Student: The target is virulence-associated protein E from Hyphomicrobiales, possibly just one domain of it.
Target sequence: MSGLDLRTLARALGGEVTGRGVLAPGPGHSRSNRSLSVRPSASSPVGFVVHSFSGDDFATCRDYVLGKLGMSLDAWRTKEPIVSNIHNWARVLSEINVDIIHVDNDSAARIARAVAIWNEAGPASGSIVQRYLSSRGLSLDLVDNIHEVVRFHPRCPWRDQAEDRTIYVPAMVALMRSITTDEPQAVHRTRLSAEGAKVDRRMLGIAAGAAVKIDSDDAVTMGLSVGEGIESCLAARQLGFQPVWALASAGSISALPVLGGVEALTLLAENDPASDRAISQCAARWHAAGREVTVVTPNFGSDLNDAIREVA
Starting binder sequence: MTQRELLEAVLAELERLTIIRLVIDEDGEPSPGSERLTPREFVERRARYGAPIIARDPDRGIVAVPVEALE

Predicted complex (target, then binder):
């Protein structure tokens, strides 16, 4: 790993090169709080060492960095030198570098646009968003502070890819906040027909590392439930799975970092192979960190929203 | 509804789900030691972590129910 490009590592962590390492925001810290030191080290089982100047737990910081690098948590448990993993490390970092290179350098502008759409959106209650959710057996009344989670935008910008222009559509808009800093980072947009039926969905901003926090950080104590879809997580919440976050993709489930203070993680599975793989990857990481992991799978349909609709 | 009735309704709702507490082996795969939980077992485990048992009462809306209501 002595050949590792520190600027690439800094980009992956949202930090900056400082001497022989990277100084970056730690788990749960704002972008301006660059209190996490990460240095490549060939003698380390995971290929790096970490130190928190904010006093964050070592295992949490290590797992956070592994998550950002897309590495298995089991890597730190290897007793043997990672000689073949030097090639794997280079390949993994090359894949991350490709992803970083593909990440638009105007990330701040994309976040600002996502936040602007969110700020323009009005109440979901009394709108076709409420009709849409009700048609799926879902109630907004059960979520405190729903206006800070889900809104209705009557003229949401939408890129028409066939005509390569922007159109304006009614949409359910959900705010995605950083898992670690809680800052707004993206919006999840569900395009609706005039009758309140789902037409399509897209995300704008930086969805990686973000969640629709149906329940806010203040509600997350020792337990947390996570799932992919907003509707599936709303359904789970109605079944008593609180607090809950929707991570919007299987990839985001598989990448969920181990959160300090969360001792019991519940994974809300969908009945498909992508969910199975993501659940396994997430569960292995959280279990290796000593956390209890429970997987909940609907007996009917593909997701938990399907499960509650079967009874209705 | 009484607290017991509310909790029994929660348990009945959870019967629509398969709930597995995972144990992961050294290879990162689910172990045969993984445990399928009944709704009651799951609710009792959540209560140990201080998580409230949340039920819907037709008259009062969302209420917290103690796990002791099953006794």
């Amino acid at each position: 790993m002595s050949g590792l490009d520190l600027r690439t590592l800094a980009r992956a962590l949202g930090g900056e090169v400082t001497g022989r390492g990277v100084l970056a925001p730690g788990p749960g810290h704002s972008r301006s709080n660059r209190s996490l030191s990460v240095r490549p080290s060939a003698s380390s089982p995971v290929g790096f060492v970490v130190h928190s100047f904010s006093g964050d737990d070592f295992a949490t910081c290590r797992d956070y960095v592994l998550g950002k690098l897309g590495m298995s948590l089991d890597a730190w448990r290897t007793k043997e030198p990672i000689v073949s993993n030097i090639h794997n490390w280079a390949r993994v970092l090359s894949e991350i570098n490709v992803d970083i290179i593909h990440v638009d350098n105007d990330s701040a502008a994309r976040i600002a646009r996502a936040v602007a759409i969110w700020n323009e959106a009005g109440p979901a209650s009394g709108s076709i968003v409420q009709r849409y959710l009700s048609s799926r057996g879902l109630s907004l009344d059960l979520v405190d502070n729903i206006h800070e989670v889900v809104r209705f935008h009557p003229r949401c910008p939408w890129r028409d890819q066939a005509e390569d222009r922007t159109i304006y559509v009614p949409a359910m808009v959900a705010l995605m906040r950083s898992i670690t800093t809680d800052e707004p980072q993206a919006v999840h947009r569900t395009r609706l027909s005039a009758e309140g039926a789902k037409v399509d969905r897209r995300m704008l901003g930086i969805a990686a590392g973000a969640a629709v926090k149906i329940d806010s950080d203040d509600a997350v104590t020792m337990g947390l439930s996570v799932g992919e879809g907003i509707e599936s997580c709303l359904a789970a919440r109605q079944l008593g799975f609180q607090p809950v976050w929707a991570l919007a993709s299987a990839g985001s489930i598989s990448a969920l970092p181990v959160l300090g203070g969360v001792e019991a993680l519940t994974l809300l599975a969908e009945n498909d192979p992508a969910s199975d793989r993501a659940i396994s990857q997430c569960a292995a990481r959280w279990h290796a960190a000593g956390r209890e992991v429970t997987v909940v799978t609907p007996n009917f349909g593909s997701d938990l929203n399907d499960a509650i609709r079967e009874v209705a | 509804m009484t607290q017991r009735e509310l909790l029994e309704a929660v348990l009945a709702e959870l019967e629509r789900l398969t709930i597995i507490r995972l144990v992961i082996d050294e290879d990162g795969e689910p172990s045969p030691g993984s445990e399928r939980l009944t709704p009651r077992e799951f609710v009792e485990r959540r209560a140990r972590y201080g998580a409230p048992i949340i039920a819907r009462d037709p008259d009062r809306g969302i209420v917290a129910v103690p796990v002791e209501a099953l006794e």
Every structure and outcome we discuss is computed, not measured in a lab. Could I24→T with E26→D boost the avidity of the binder for the target?

Tutor: No, predicted binding stays about level, so the starting design remains the running best. I24, on the binder's first strand, rests against the target's H287 and bonds to it through its backbone. T24 hydrogen-bonds to H287 and touches A284 instead. Perhaps the polar contact roughly repays the lost greasy one. Position 26, in a loop, has no steady target contact either way.

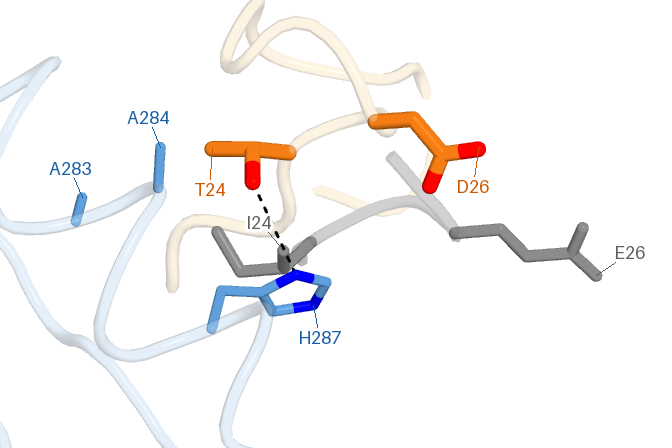
Close-up of I24→T and E26→D, with the old side chains gray, the new ones orange and the target's A283, A284 and H287 blue. Only one of the repeated predictions is pictured each time, with dashes for its possible hydrogen bonds; the text goes by what most predictions agree on, which may be fewer bonds.

Student: If we swap in the E15→D, E26→L variant, does the binder hold onto the target any differently?

Tutor: Not really; the predicted hold is about the same, and the running best stays. E15 sits on the first helix, where its backbone hydrogen-bonds to the target's N299. D15 keeps that bond and the negative charge on a shorter side chain, which probably explains how little changes. L26 still finds no steady partner.

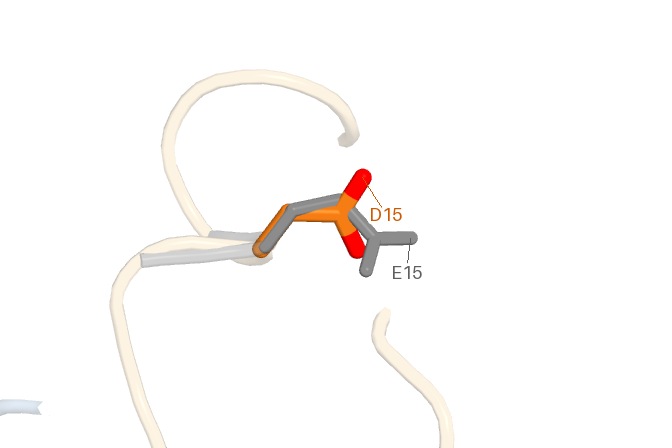
Close-up of E15→D, with the old binder laid onto the new pose and no target residue near enough to be drawn.

Student: True or false: with V23→N and D27→L, the binder no longer binds the target as well as the running best.

Tutor: False; it is predicted to bind about as well, though no better, so neither replacement is kept. V23, on the first strand, makes only slight contact with the target's H287, while N23 hydrogen-bonds to it. Asparagine's polar side chain suits histidine, but the extra bond brings no predicted gain. The loop residue at 27 has no steady contact before or after.

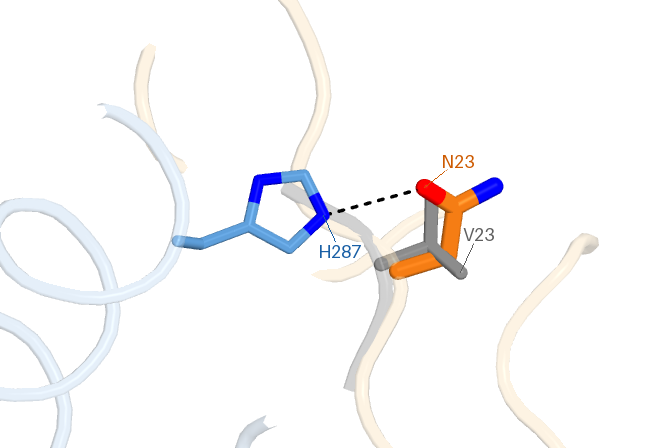
Close-up of V23→N beside the target's H287.

Student: Is it true, as my colleague thinks, that the I19→V, I54→F variant binds the target more poorly than the running best? I would value your opinion.

Tutor: No, predicted binding is comparable, and the running best is unchanged. On the first strand, I19 and V19 both lie against the target's V296. On the third strand, I54 and F54 both cover Q242. Each replacement trades one greasy side chain for another, which likely explains the even result.

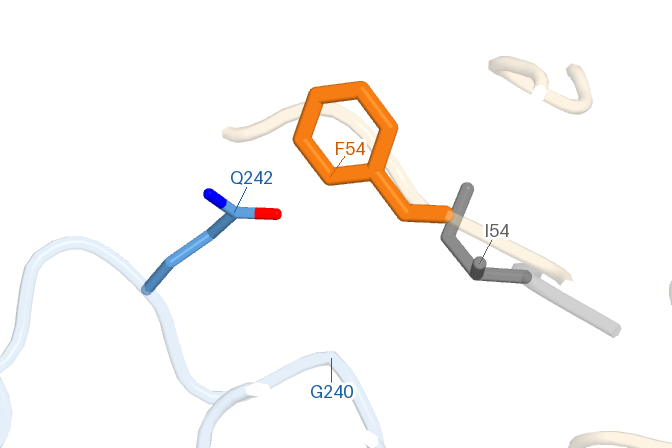
Close-up of I54→F, near the target's G240 and Q242.

Student: Relative to the running best, would R21→L with R56→E be expected to raise or lower binding to the target?

Tutor: Lower it, by a large margin in the predictions, so both are dropped. R21, on the first strand, lies along the target's E292; R56, on the third, makes only slight contact with Q238. The mutant's pose isn't predicted reliably, so its new contacts can't be read. Reversing the charge at 56 may contribute, but the two replacements aren't separated here.

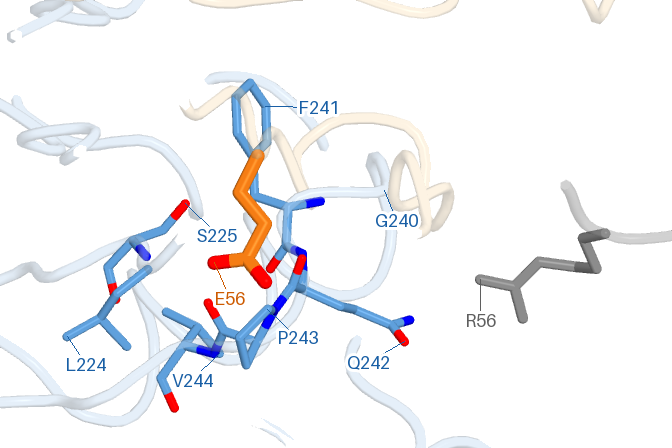
Close-up of R56→E, with the variant laid onto the earlier design's pose near the target's L224 to V244 region, including G240, F241 and Q242.

Student: Could R21→Y with E26→D boost the avidity of the binder for the target?

Tutor: Yes, it is predicted to bind better, and Y21 and D26 both carry forward in the new running best. Y21 gives up R21's contact with the target's E292, but its backbone pairs with V295. The whole pose shifts: the binder's L17 leaves F241 and V296, pairs through its backbone with N299 and meets V311, while T18 settles on V296. D26 touches nothing steadily. The contacts don't show which replacement brings the gain.

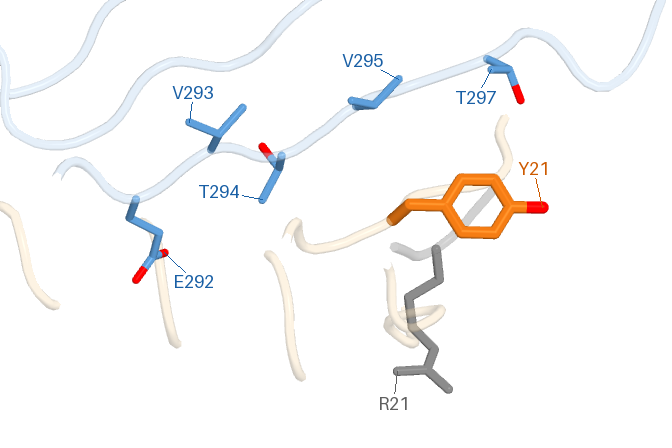
Close-up of R21→Y, with the target's E292, V293, T294, V295 and T297.

Student: If we swap in the E13→Y, R16→Q variant, does the binder hold onto the target any differently?

Tutor: Yes, it is predicted to lose hold badly, so the running best stands. Both positions are on the first helix. Y13 keeps E13's contact with the target's L239 and adds V311; Q16 keeps R16's backbone bond to N299 and its contact with V311. Yet the pose shifts, and L17 loses its own backbone bond to N299. Losing arginine's positive charge may hurt, but the local contacts don't explain so large a drop, and either replacement could be responsible.

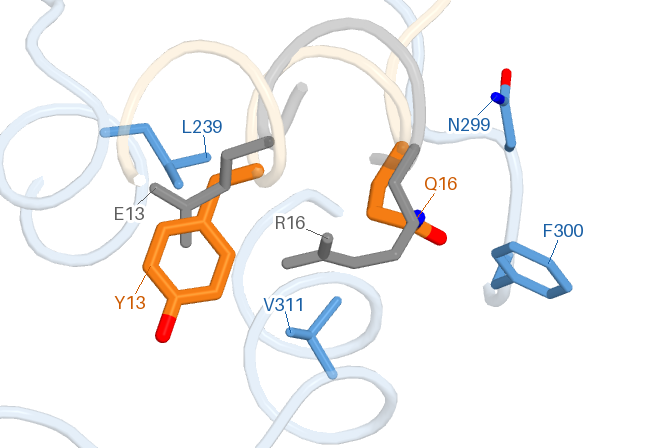
Close-up of E13→Y and R16→Q, with the target's L239, N299, F300 and V311.

Student: True or false: with I54→H and E68→V, the binder no longer binds the target as well as the running best.

Tutor: True, it is predicted to bind far less well, and neither is kept. I54 rests against the target's Q242; H54 does too, and adds a hydrogen bond. But the pose shifts, costing L17 its backbone bond to N299 and T18 its contact with V296. A polar histidine may suit this spot less than a greasy side chain. Position 68, in a loop, has no steady contact either way, though its role isn't isolated.

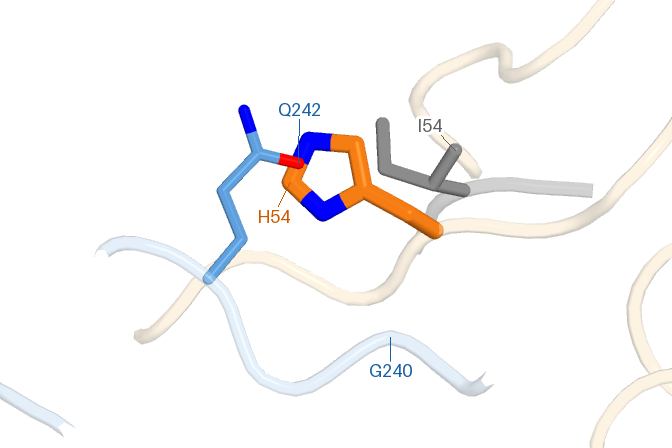
Close-up of I54→H, with the target's G240 and Q242.

Student: Is it true, as my colleague thinks, that the I19→T, Y21→R variant binds the target more poorly than the running best? I would value your opinion.

Tutor: No, it is predicted to bind more strongly. The new running best carries T19, R21 and the earlier D26. I19's side chain lies against the target's N299; T19 hydrogen-bonds to N299 instead, and its backbone still pairs with T297. R21 restores the starting residue and keeps the backbone pairing with V295. Elsewhere, D25 gains a hydrogen bond to H287. Threonine's polar group probably suits N299, but the two replacements arrive together, so the credit is shared.

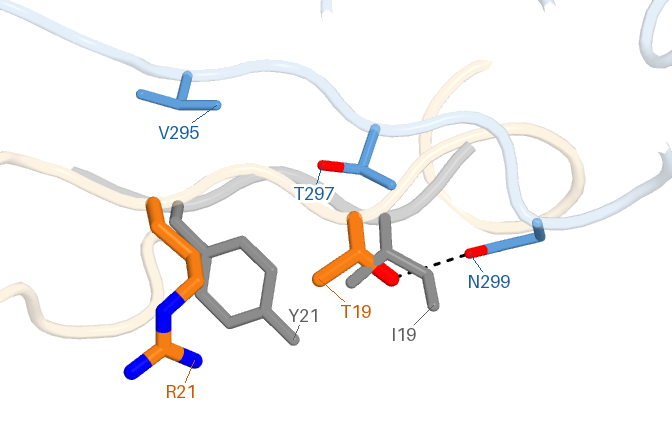
Close-up of I19→T and Y21→R, with the target's V295, T297 and N299.

Student: Relative to the running best, would A12→E with T18→L be expected to raise or lower binding to the target?

Tutor: Neither; predicted binding is about unchanged, so the running best stays. Position 12, on the first helix, has no steady contact with either residue. On the first strand, T18 touches the target's V296 and bonds to N299 through its backbone. L18 keeps both and spreads onto F241 and L304. Meanwhile F42 loses T266 and R45 loses E292, so the greasy gain is perhaps offset elsewhere.

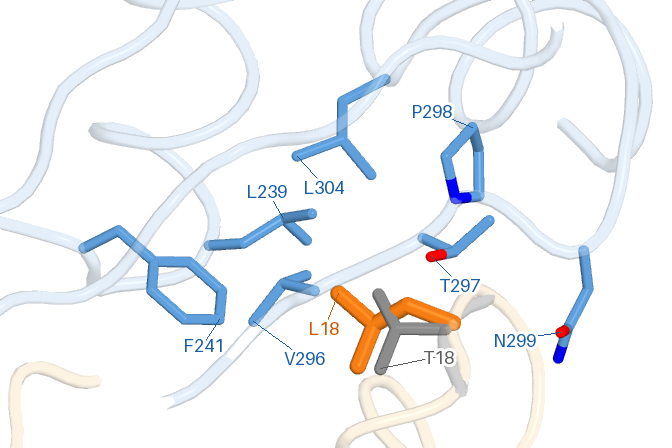
Close-up of T18→L, with target residues including F241, V296, N299 and L304.

Student: Could R46→Y with E68→N boost the avidity of the binder for the target?

Tutor: No, it is predicted to bind less well, and both are dropped. R46, on the second helix, hydrogen-bonds through its side chain to the target's S225, T266 and the backbone of Q242. Y46 keeps only the Q242 bond. Tyrosine has fewer polar groups to offer than arginine, a likely reason for the loss. E68 makes only slight contact with S54, and N68 has no steady one.

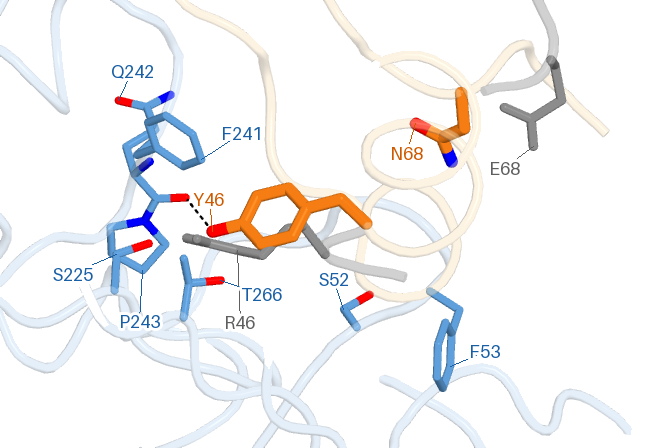
Close-up of R46→Y and E68→N, with target residues including S225, Q242 and T266.

Student: If we swap in the E13→D, T18→R variant, does the binder hold onto the target any differently?

Tutor: Yes, it is predicted to lose hold by a wide margin, so the running best stays. D13 sits more firmly against the target's L239 than E13 does. T18 gives up V296; R18 lies on T297 and hydrogen-bonds to N299. The pose shifts, and L17 loses its backbone bond to N299 along with F300 and I308. A long, charged side chain probably sits poorly where threonine meets greasy V296, though E13→D isn't ruled out.

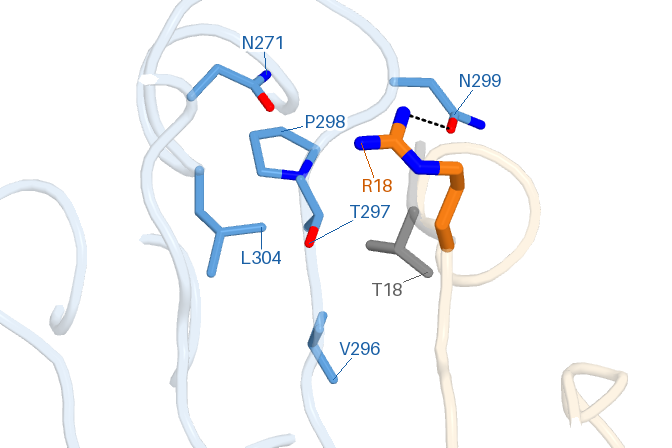
Close-up of T18→R, with target residues including V296, T297 and N299.

Student: True or false: with R45→Q and E68→D, the binder no longer binds the target as well as the running best.

Tutor: False; it is predicted to bind better, and Q45 and D68 join T19, R21 and D26 in the new running best. R45, on the second helix, forms a salt bridge with the target's E292. Q45 swaps that for a hydrogen bond and still lies against E292, which Y49 now hydrogen-bonds as well. That shared polar contact may make up for the lost charge pair, but it doesn't fully explain a gain. D68 loses only the slight touch on S54.

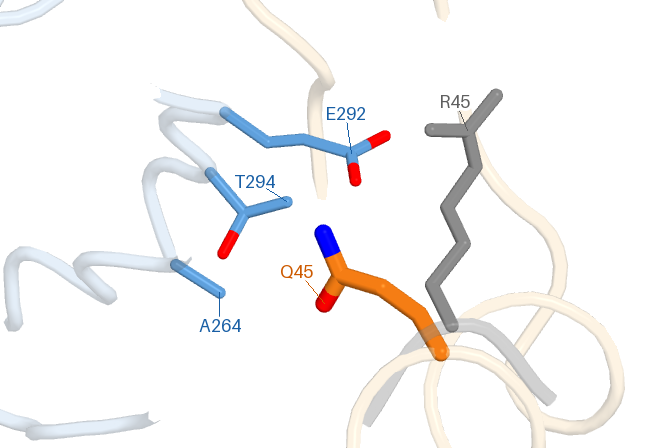
Close-up of R45→Q, with the target's A264, E292 and T294.

Student: Is it true, as my colleague thinks, that the I20→V, R56→Q variant binds the target more poorly than the running best? I would value your opinion.

Tutor: Yes, your colleague is right, according to the predictions, and the running best is kept. V20, on the first strand, still lies against the target's V296, but it is smaller than I20 and may fill the space less well. Q56 loses R56's slight contact with D141 and L142. Farther off, R46 loses its bond to T266 and Y49 its backbone pairing with M222. Which replacement matters more is unclear.

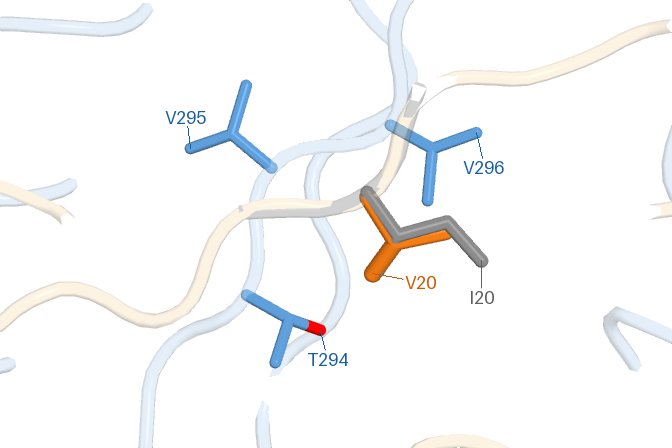
Close-up of I20→V, with the target's T294, V295 and V296.

Student: Relative to the running best, would L22→Y with I53→F be expected to raise or lower binding to the target?

Tutor: Lower it, and by a lot in the predictions, so neither is kept. On the first strand, L22 and Y22 both rest against the target's E292. In a loop, I53 touches G240 and F241, while F53 keeps only G240. Bonds are lost elsewhere too: E15's to N299 and R46's to T266. The bulkier aromatic rings may fit poorly, but the pair can't be untangled.

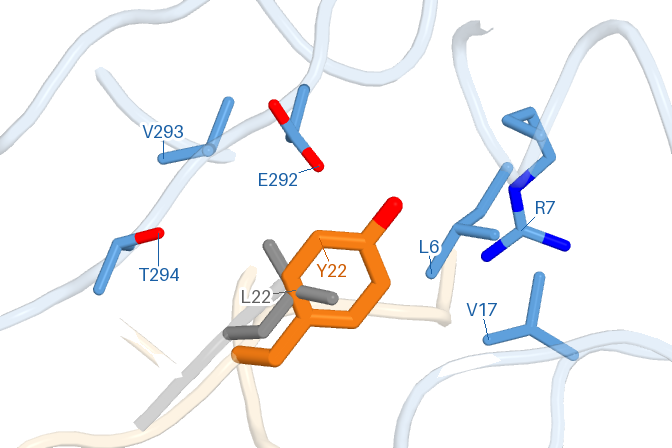
Close-up of L22→Y, with the old binder laid onto the new pose and target residues including E292, V293 and T294.

Student: Where does that leave the best design overall?

Tutor: It is the R45→Q, E68→D mutant, predicted to bind far better than the start. It differs from the start by I19→T, E26→D, R45→Q and E68→D.
Final binder sequence: MTQRELLEAVLAELERLTTIRLVIDDDGEPSPGSERLTPREFVEQRARYGAPIIARDPDRGIVAVPVDALE

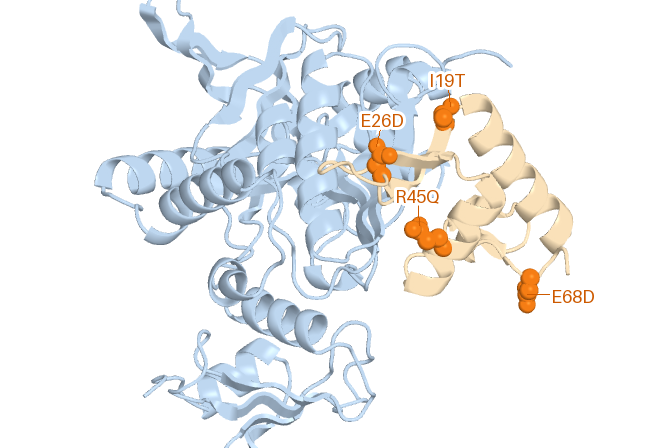
The whole final complex, with the target pale blue, the binder pale orange and the side chains that differ from the start shown as orange spheres.

Student: So what does this target want from a binder?

Tutor: The predictions favor a first strand whose backbone pairs with the target's V293, V295 and T297. Along it, position 19 does well with a small polar threonine near N299, and position 18 accepts threonine or leucine but probably not arginine. Keep I20 and L22 greasy: valine at 20 and tyrosine at 22 both appear in weaker mutants. Position 21 works as arginine or tyrosine, while leucine appears only in a poor pairing.

On the second helix, keep R46 for its hydrogen bonds to Q242 and T266, and use glutamine at 45 beside E292. F42 and Y49 also make broad contacts, though neither is tested. Around G240 and Q242, keep greasy side chains: isoleucine at 53, and isoleucine or phenylalanine at 54. Be wary of histidine at 54, of losing R16's charge and of replacing R56, remembering that each of these warnings comes from a paired change. Loop positions 26 and 68 have little or no contact, so their part in the gains remains open.